Target: DUF3303 domain-containing protein

Target sequence: MPKFYVTWQLNPQWTPATPEERVKLWLSLLEMVKPDIKAGKAKDWGCVPGEACGYTIREDASEVELFTALLRWMPYVNFQVKPILTVEQTEESIKKAVAAAQAK

Starting minibinder sequence: SNRVSEKEFYEELARLYSIGRADIEEAARRGDMKDAAKLEKNLAEAAEAWAKPLKPFFGPDADTEEFLKFLENN

The predicted pose of the binder on its target:
Amino acid sequence: MPKFYVTWQLNPQWTPATPEERVKLWLSLLEMVKPDIKAGKAKDWGCVPGEACGYTIREDASEVELFTALLRWMPYVNFQVKPILTVEQTEESIKKAVAAAQAK
Amino acid sequence: SNRVSEKEFYEELARLYSIGRADIEEAARRGDMKDAAKLEKNLAEAAEAWAKPLKPFFGPDADTEEFLKFLENN
Repeated sequence: MPKFYVTWQLNPQWTPATPEERVKLWLSLLEMVKPDIKAGKAKDWGCVPGEACGYTIREDASEVELFTALLRWMPYVNFQVKPILTVEQTEESIKKAVAAAQAK
Repeated sequence: SNRVSEKEFYEELARLYSIGRADIEEAARRGDMKDAAKLEKNLAEAAEAWAKPLKPFFGPDADTEEFLKFLENN
């Protein structure tokens, strides 16, 4: 199953004006992360203390299915999604590229 | 006060919803009904999350049914 390196940041445009509203929003957004961790959809999740940004490692069938799952946090959270490979997958990709170049 | 109006916020949600609908329609068009079903489930979960009191700008008593009608009609 494809893996994705996802980075996230709170969107200042949609951030509530008061500290109380910001805390309420943040906690509500976090409650939606927990089920994804339990289900194994989020393999790792981290937040940079004091910076309102972080990352998650996600598995999904495609980038489109992942994007649709990420809508739950939007527009409050901005996401950047990059497909990633394991060491084994990276090795296989290199071998295939070499083979394709040699077959010309 | 909020940095964006309530109207602008709901319009942004409607735009996001339409993107999700377009992706479902594309999956169905290519015959991938398993993908289409998963995308539909994911979009429904997003709409439910938007309808919950995750909206500090709109207060805890926002009308969820009216919100869902807005998404469907825009």

All structures and all effects of substitutions described here were computed predictions, not measurements.

## Step 1: positions 3 and 8

With p.Arg3Val and p.Glu8Trp in the binder, predicted binding suffered, and the starting design remained the current lead. Arg3, in the N-terminal loop, had made no consistent contact, and Glu8, in helix 1, had only grazed target Trp14. The variant could not be placed reliably on the target, a result these sparse contacts did not explain.

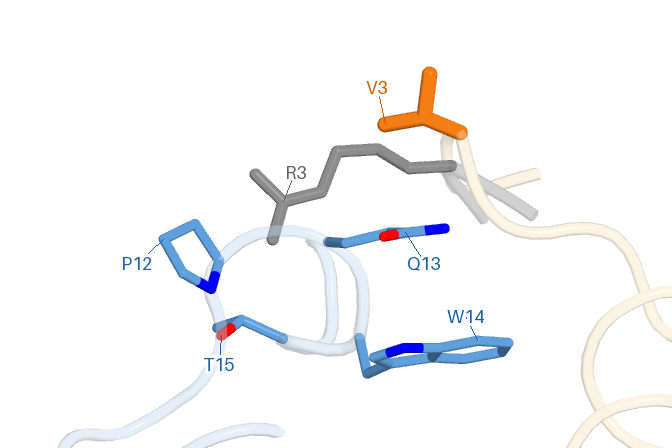
The p.Arg3Val variant overlaid on the earlier pose, with the old side chain in gray, the new one in orange, and target Pro12, Gln13, Trp14 and Thr15 in blue. In every panel, a dashed line is a polar contact in that particular model; a bond that most other predictions lack is treated as absent in the text.

## Step 2: position 43

The modelled interaction between the target and the p.Leu43Asn variant suffered, so the substitution was dropped. Leu43, in binder helix 2, had lightly touched target Thr68 and Leu71, and the variant had no dependable binding pose. A polar amide may have been a poor replacement for leucine beside this largely nonpolar patch.

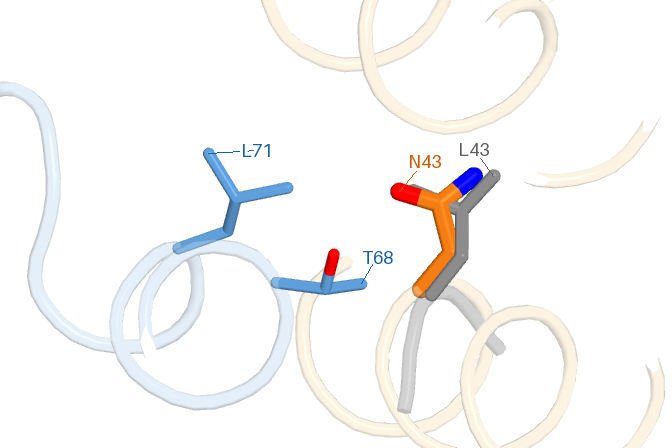
The p.Leu43Asn variant overlaid on the earlier pose, beside target Thr68 and Leu71.

## Step 3: position 56

Predicted affinity following p.Pro56Arg, with the current lead as reference, decreased. Pro56, late in binder helix 2, had brushed target Tyr76, and with arginine the binder's placement became uncertain. A long, positive side chain may have been ill suited to the neighborhood of target Lys24 and Leu25. Proline stayed.

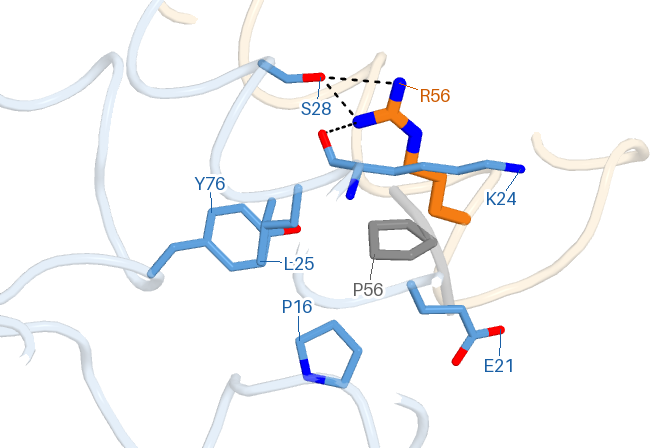
The p.Pro56Arg site with target Pro16, Glu21, Lys24, Leu25, Ser28 and Tyr76.

## Step 4: position 46

Computed affinity following p.Ala46Gln turned out lower, and alanine was retained. Ala46, in binder helix 2, had rested against target Leu71 and Arg72. The variant gave no trustworthy complex, possibly because a space that suited a methyl group could not hold glutamine.

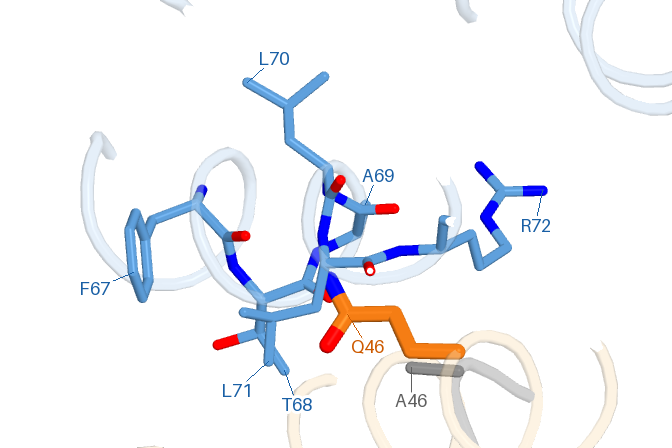
The p.Ala46Gln variant overlaid on the earlier pose, beside target Phe67 through Arg72.

## Step 5: positions 9 and 46

On combining p.Phe9Val with p.Ala46Trp, predicted binding suffered, and neither was kept. Phe9, in binder helix 1, had lain against target Trp14, Pro75 and Tyr76. Valine removed that aromatic ring, while tryptophan added bulk where Ala46 had met target Leu71 and Arg72. Either change could have been why no reliable pose emerged.

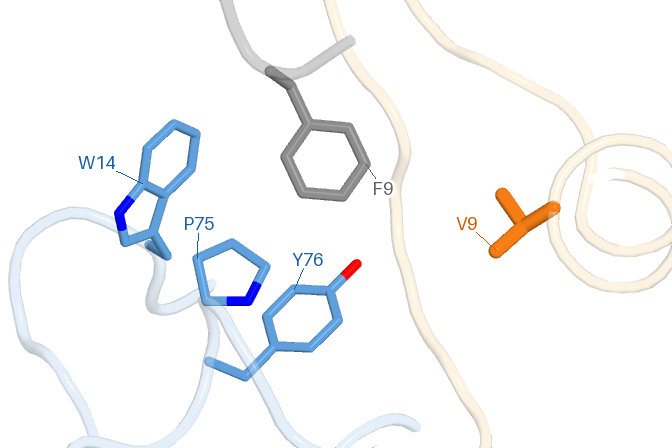
The p.Phe9Val site overlaid on the earlier pose, with target Trp14, Pro75 and Tyr76.

## Step 6: position 42

The predicted interaction between the target and the p.Asn42Ser variant weakened, so asparagine stayed. Asn42, in binder helix 2, had hydrogen-bonded to the backbone of target Glu65 and sat against target Thr68 and Ala69. Serine can also donate a hydrogen bond but may have been too short, although the variant's pose was too uncertain to confirm this.

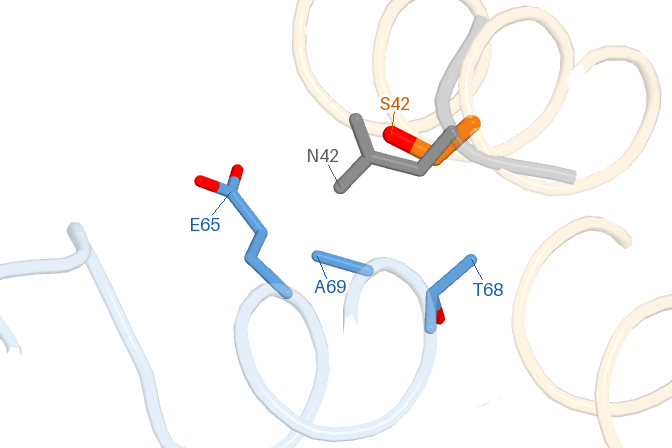
The p.Asn42Ser site with target Glu65, Thr68 and Ala69.

## Step 7: position 23

Relative to the current lead, predicted affinity following p.Asp23Leu increased greatly. In binder helix 1, Asp23 had held a carboxylate against the nonpolar target Val64. Leucine kept that contact and also reached target Phe67, probably replacing the cost of burying a charge with favorable hydrophobic packing. Elsewhere, binder Asn42 gained a hydrogen bond to target Thr68, and binder Asp35 no longer rested on target Glu65. This variant became the current lead.

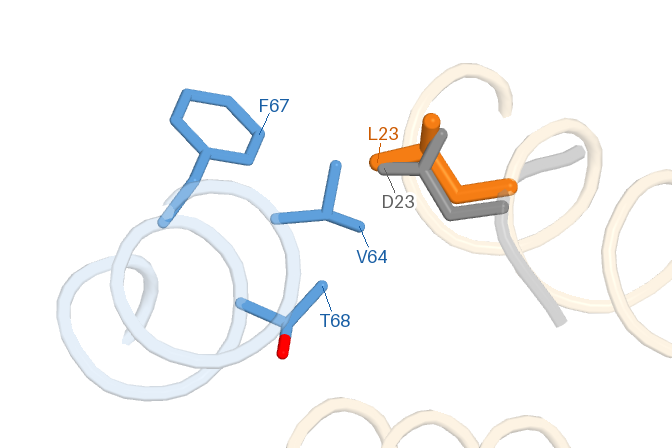
The p.Asp23Leu site with target Val64, Phe67 and Thr68.

## Step 8: position 16

Modelled affinity following p.Leu16Val turned out far lower, and leucine was retained. Leu16, in binder helix 1, had nestled among target Leu71, Met74 and Pro75, whereas the variant could not be positioned with confidence. Hydrophobicity alone seemed insufficient here: valine has a shorter reach, and its branching near the backbone is less favorable in a helix.

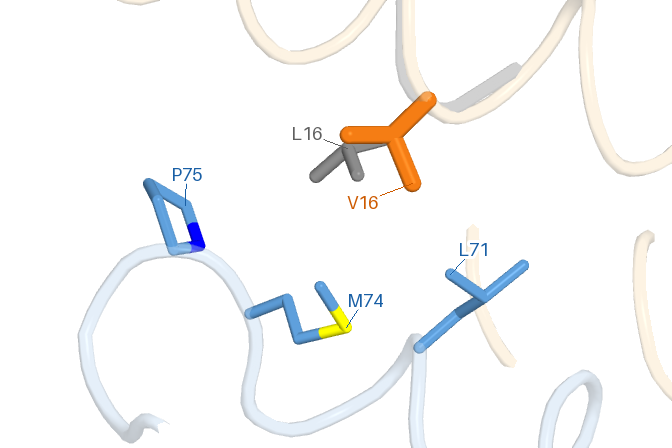
The p.Leu16Val site with target Leu71, Met74 and Pro75.

## Step 9: position 13

With p.Leu13His, predicted binding improved, and the substitution was carried forward. Leu13, in binder helix 1, had only skimmed target Met74 and Pro75. Histidine settled against Pro75, perhaps because a flat aromatic ring pairs well with a proline ring. The gain came even though binder Val4 lost contact with target Gln13, and binder Phe9 with target Pro75 and Tyr76.

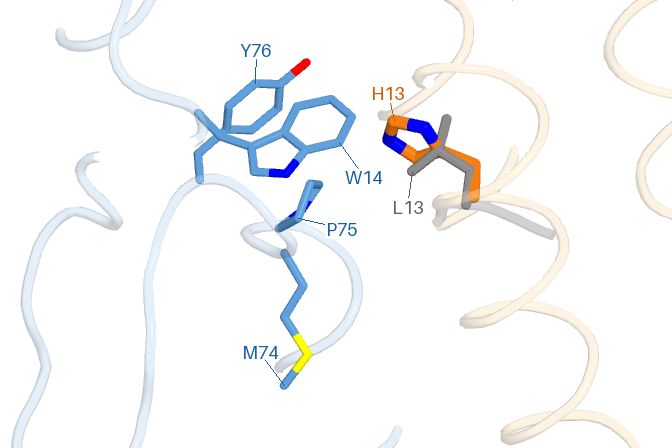
The p.Leu13His site with target Trp14, Met74, Pro75 and Tyr76.

## Step 10: positions 35 and 38

The computed interaction between the target and the variant carrying p.Asp35Lys and p.Lys38Ala benefited, and both entered the current lead. In binder helix 2, Asp35 had put a negative charge near target Glu65, and the new lysine lay against that glutamate. Binder Lys38 had formed a salt bridge with Glu65 but also sat near the positive target Lys41. Alanine gave up both charge interactions while still touching Glu65.

Relief of repulsion was a plausible explanation, though the binder's own Lys41 now approached target Lys41. The contributions of the two substitutions could not be separated.

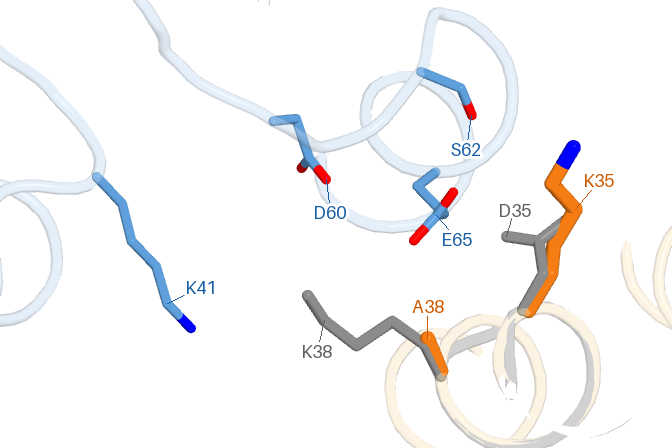
The p.Lys38Ala and p.Asp35Lys sites with target Lys41, Asp60, Ser62 and Glu65.

## Step 11: positions 35 and 42

Expected affinity following p.Lys35Val and p.Asn42Met decreased against the current lead, and the pair was dropped. Binder Val35 scarcely reached target Glu65. Met42 lay against target Glu65, Thr68 and Ala69 but lacked asparagine's hydrogen bonds to the Glu65 backbone and Thr68. Binder Leu16 also parted from target Leu71, and binder Ala38 from target Glu65. Lost hydrogen bonding would fit the serine result in step 6, but the valine may have contributed too.

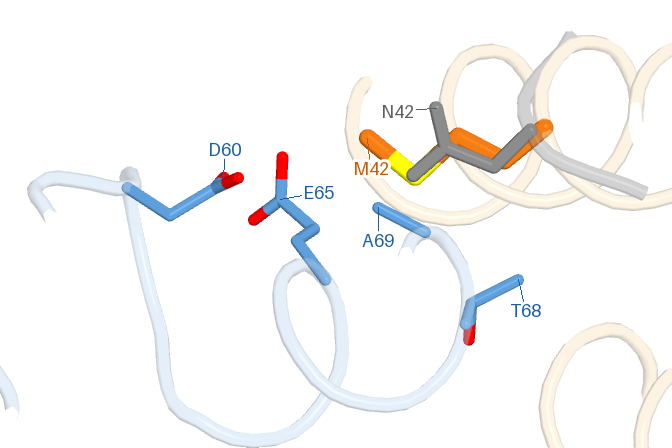
The p.Asn42Met site with target Asp60, Glu65, Thr68 and Ala69.

## Step 12: positions 45 and 56

Predicted affinity following p.Glu45Asp and p.Pro56Ile turned out higher, and both helix 2 substitutions were carried forward. Binder Asp45, like the glutamate before it, only grazed target Arg72. Pro56 had no consistent contact at this stage, whereas Ile56 lay against target Glu21, Lys24 and Leu25. Binder His13 also gained contact with target Trp14 and Tyr76, including a hydrogen bond to the tyrosine, while binder Ala49 left target Arg72.

Isoleucine plausibly suited the target leucine and the aliphatic stems of its charged neighbors, and removing proline may have steadied the helix. It was not tried alone, however.

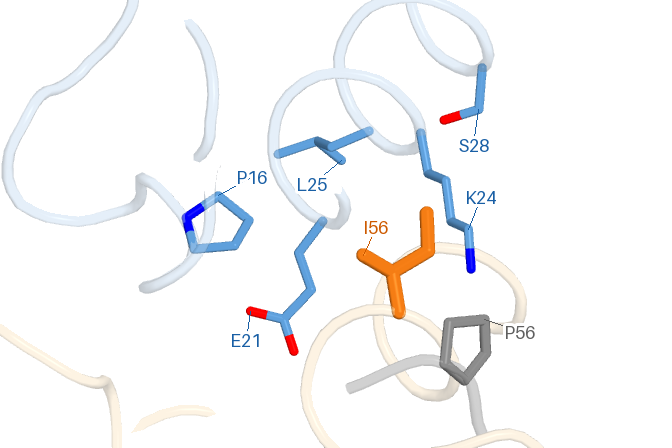
The p.Pro56Ile site with target Pro16, Glu21, Lys24, Leu25 and Ser28.

## Step 13: position 35

As for p.Lys35His, modelled binding was essentially unaffected, so lysine stayed. Histidine preserved the contact with target Glu65, hydrogen-bonded to it and reached target Val64, while binder Trp50 lost contact with target Tyr76. Either a positive side chain or a polar hydrogen-bond donor appeared acceptable beside this glutamate.

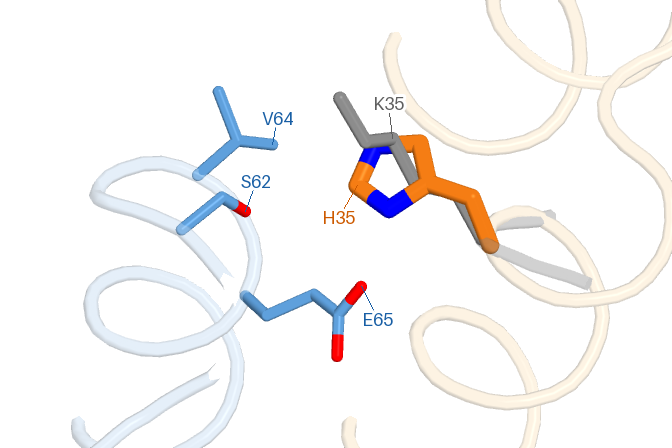
The p.Lys35His site with target Ser62, Val64 and Glu65.

## Step 14: position 4

The predicted interaction between the target and the p.Val4Tyr variant was about as favorable as before, and the current lead stood. From the binder's N-terminal loop, tyrosine leaned on target Trp14 as valine had. Binder Ser1 gained a hydrogen bond to target Glu21, but binder His13 lost its packing against target Trp14 and Tyr76, and binder Trp50 also left Tyr76. The larger ring seemed to redistribute contacts without a net benefit.

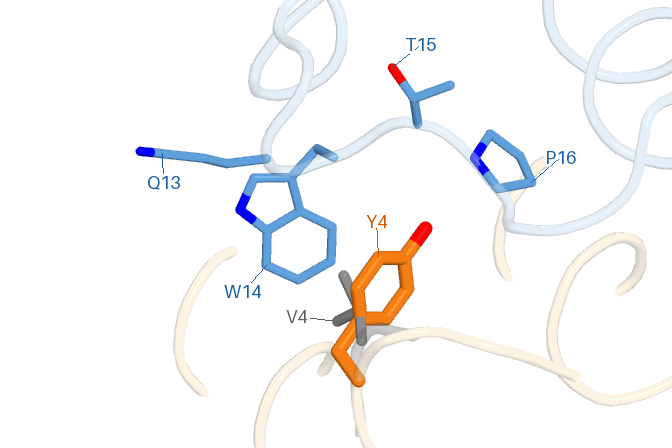
The p.Val4Tyr site with target Gln13, Trp14, Thr15 and Pro16.

## Step 15: positions 9 and 49

With the current lead as reference, computed affinity following p.Phe9Ile and p.Ala49Arg decreased, and neither was kept. Binder Ile9 still met target Trp14. In helix 2, Arg49 lay against target Met32, where alanine had only brushed Met32 and Arg72. Binder Glu8 also settled on target Trp14, and binder Lys52 formed a salt bridge with target Glu31.

However, binder His13 lost its contact with target Trp14 and its hydrogen bond to target Tyr76, and binder Trp50 parted from that tyrosine. These losses may have outweighed the gains, but could not be assigned to either substitution.

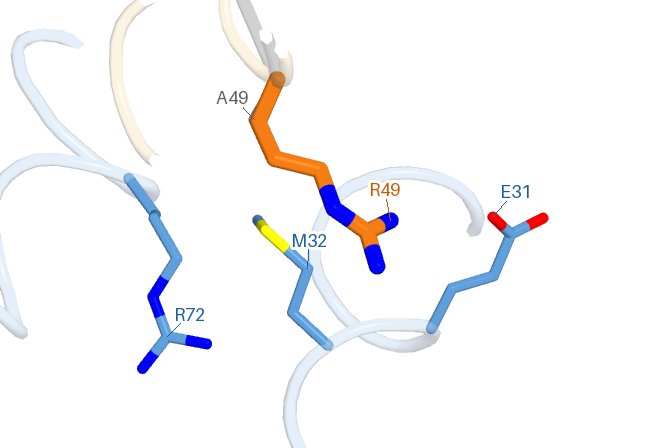
The p.Ala49Arg site with target Glu31, Met32 and Arg72.

## Step 16: positions 8 and 53

Predicted affinity following p.Glu8Asp and p.Pro53Ala turned out about the same, leaving the current lead in place. Either acid at binder position 8 made only glancing contact with target Trp14. In helix 2, Ala53 kept proline's contact with target Tyr76 but not with Leu25. Binder Phe57 picked up Leu25, and binder Ala49 met target Met32 and Arg72, while binder Ala38 and Lys52 left target Glu65 and Ser28, respectively. The shifts apparently balanced out.

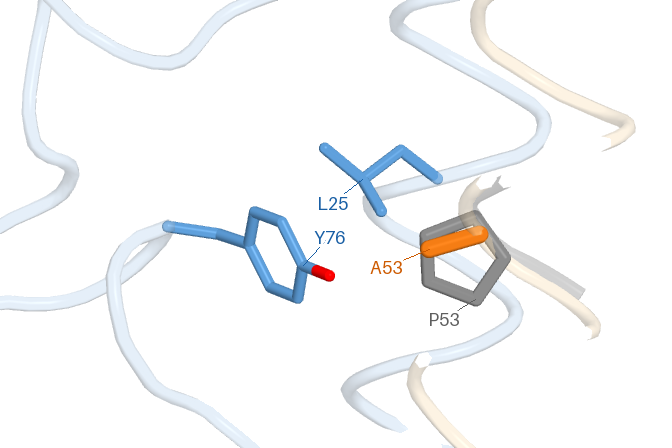
The p.Pro53Ala site with target Leu25 and Tyr76.

## Step 17: position 34

In the case of p.Lys34Glu, expected binding was essentially unaffected, and the substitution was not adopted. Neither residue at this position in binder helix 2 made lasting contact with the target, which probably explained why a charge reversal was tolerated.

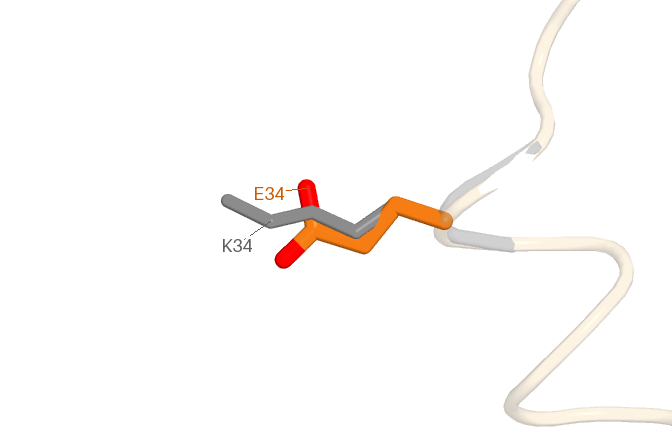
The p.Lys34Glu site, with no target residue close enough to be drawn.

## Step 18: positions 45 and 53

The modelled interaction between the target and the variant carrying p.Asp45Glu and p.Pro53Gln held about level, so the current lead was retained. The restored binder Glu45 formed a salt bridge with target Arg72, which aspartate had hardly reached. Gln53 kept proline's contacts with target Leu25 and Tyr76 and hydrogen-bonded to target Ser28. Binder Lys52 lost Ser28, while binder Ala49 and Phe57 gained target Met32 and Leu25, respectively. The new polar interactions may have done little more than repay the cost of displacing water.

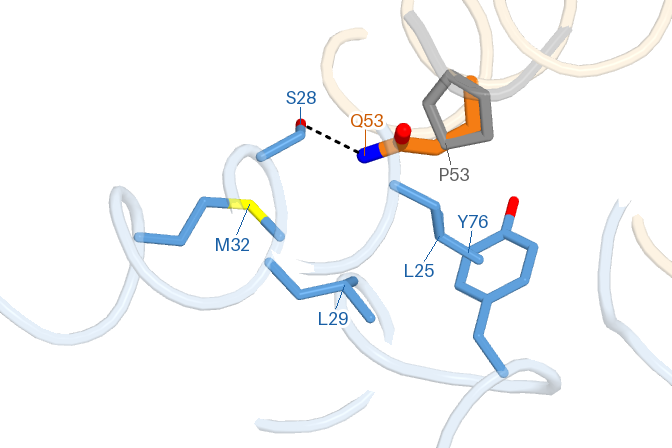
The p.Pro53Gln site with target Leu25, Ser28, Leu29, Met32 and Tyr76.

## Step 19: position 2

Predicted affinity following p.Asn2Leu was maintained at roughly the level of the current lead, which stayed unchanged. Asn2, in the binder's N-terminal loop, had faintly touched target Thr15, and leucine found no regular partner. The position seemed too peripheral for added hydrophobicity to matter.

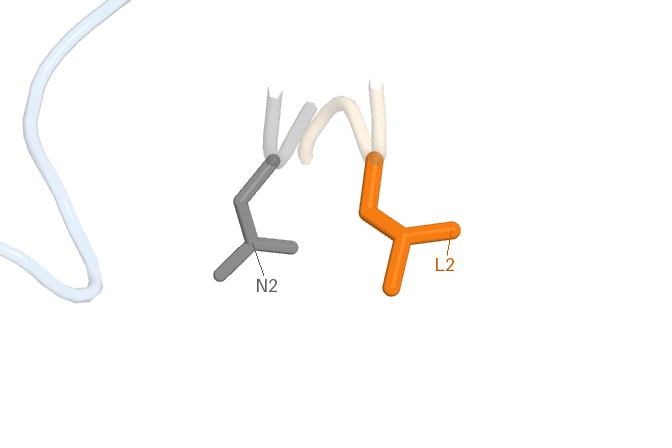
The p.Asn2Leu site, with no target residue near enough to appear.

## The resulting design

The best design overall was the one from step 12. It carried p.Leu13His, p.Asp23Leu, p.Asp35Lys, p.Lys38Ala, p.Glu45Asp and p.Pro56Ile. Its interface was modelled with confidence, and its predicted binding was far better than that of the starting design.

Final sequence: SNRVSEKEFYEEHARLYSIGRALIEEAARRGDMKKAAALEKNLADAAEAWAKPLKIFFGPDADTEEFLKFLENN

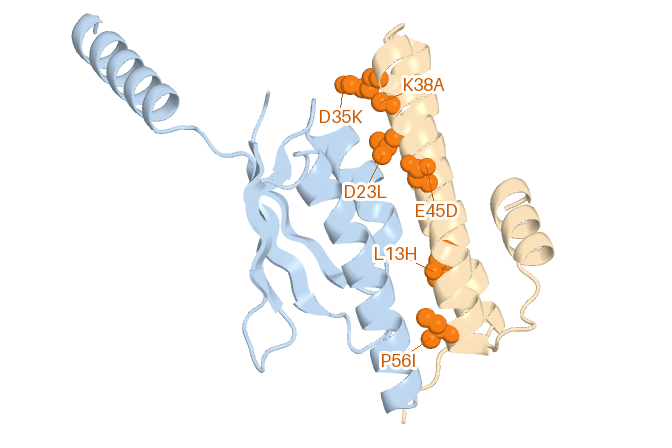
The whole final complex, with the target in pale blue, the binder in pale orange, and the side chains that differ from the start as orange spheres.

## What the predictions favored

Along binder helix 1, the predictions favored nonpolar side chains with enough reach: Leu23 against target Val64 and Phe67, and Leu16 against target Leu71, Met74 and Pro75. These positions gave the largest effects. At binder position 13, histidine was preferred to leucine, and in the final design it met target Trp14 and Pro75 and hydrogen-bonded to Tyr76. Binder Val4, Phe9 and Glu12 also gathered around Trp14.

Along binder helix 2, they favored asparagine at 42 for hydrogen bonds to the target's Glu65 backbone and Thr68, a small residue at 46, and leucine over asparagine at 43. Beside target Glu65, lysine or histidine served at binder position 35, together with alanine at 38. Isoleucine at 56, introduced alongside Asp45, extended the interface to target Glu21, Lys24 and Leu25. Binder Leu39, Trp50 and Phe57 supplied further packing, with Trp50 hydrogen-bonding to the backbone of target Leu71 and Met74, but none was varied.

The substitutions tried at binder positions 2, 4, 34 and 53 made little predicted difference, and added salt bridges did not reliably help. Replacing Phe9 fared worse both times, though always alongside another substitution. Most clearly, the predictions argued against a binder with an acid at 23, a shorter side chain at 16, loss of the amide at 42, added bulk at 46, or arginine at 56.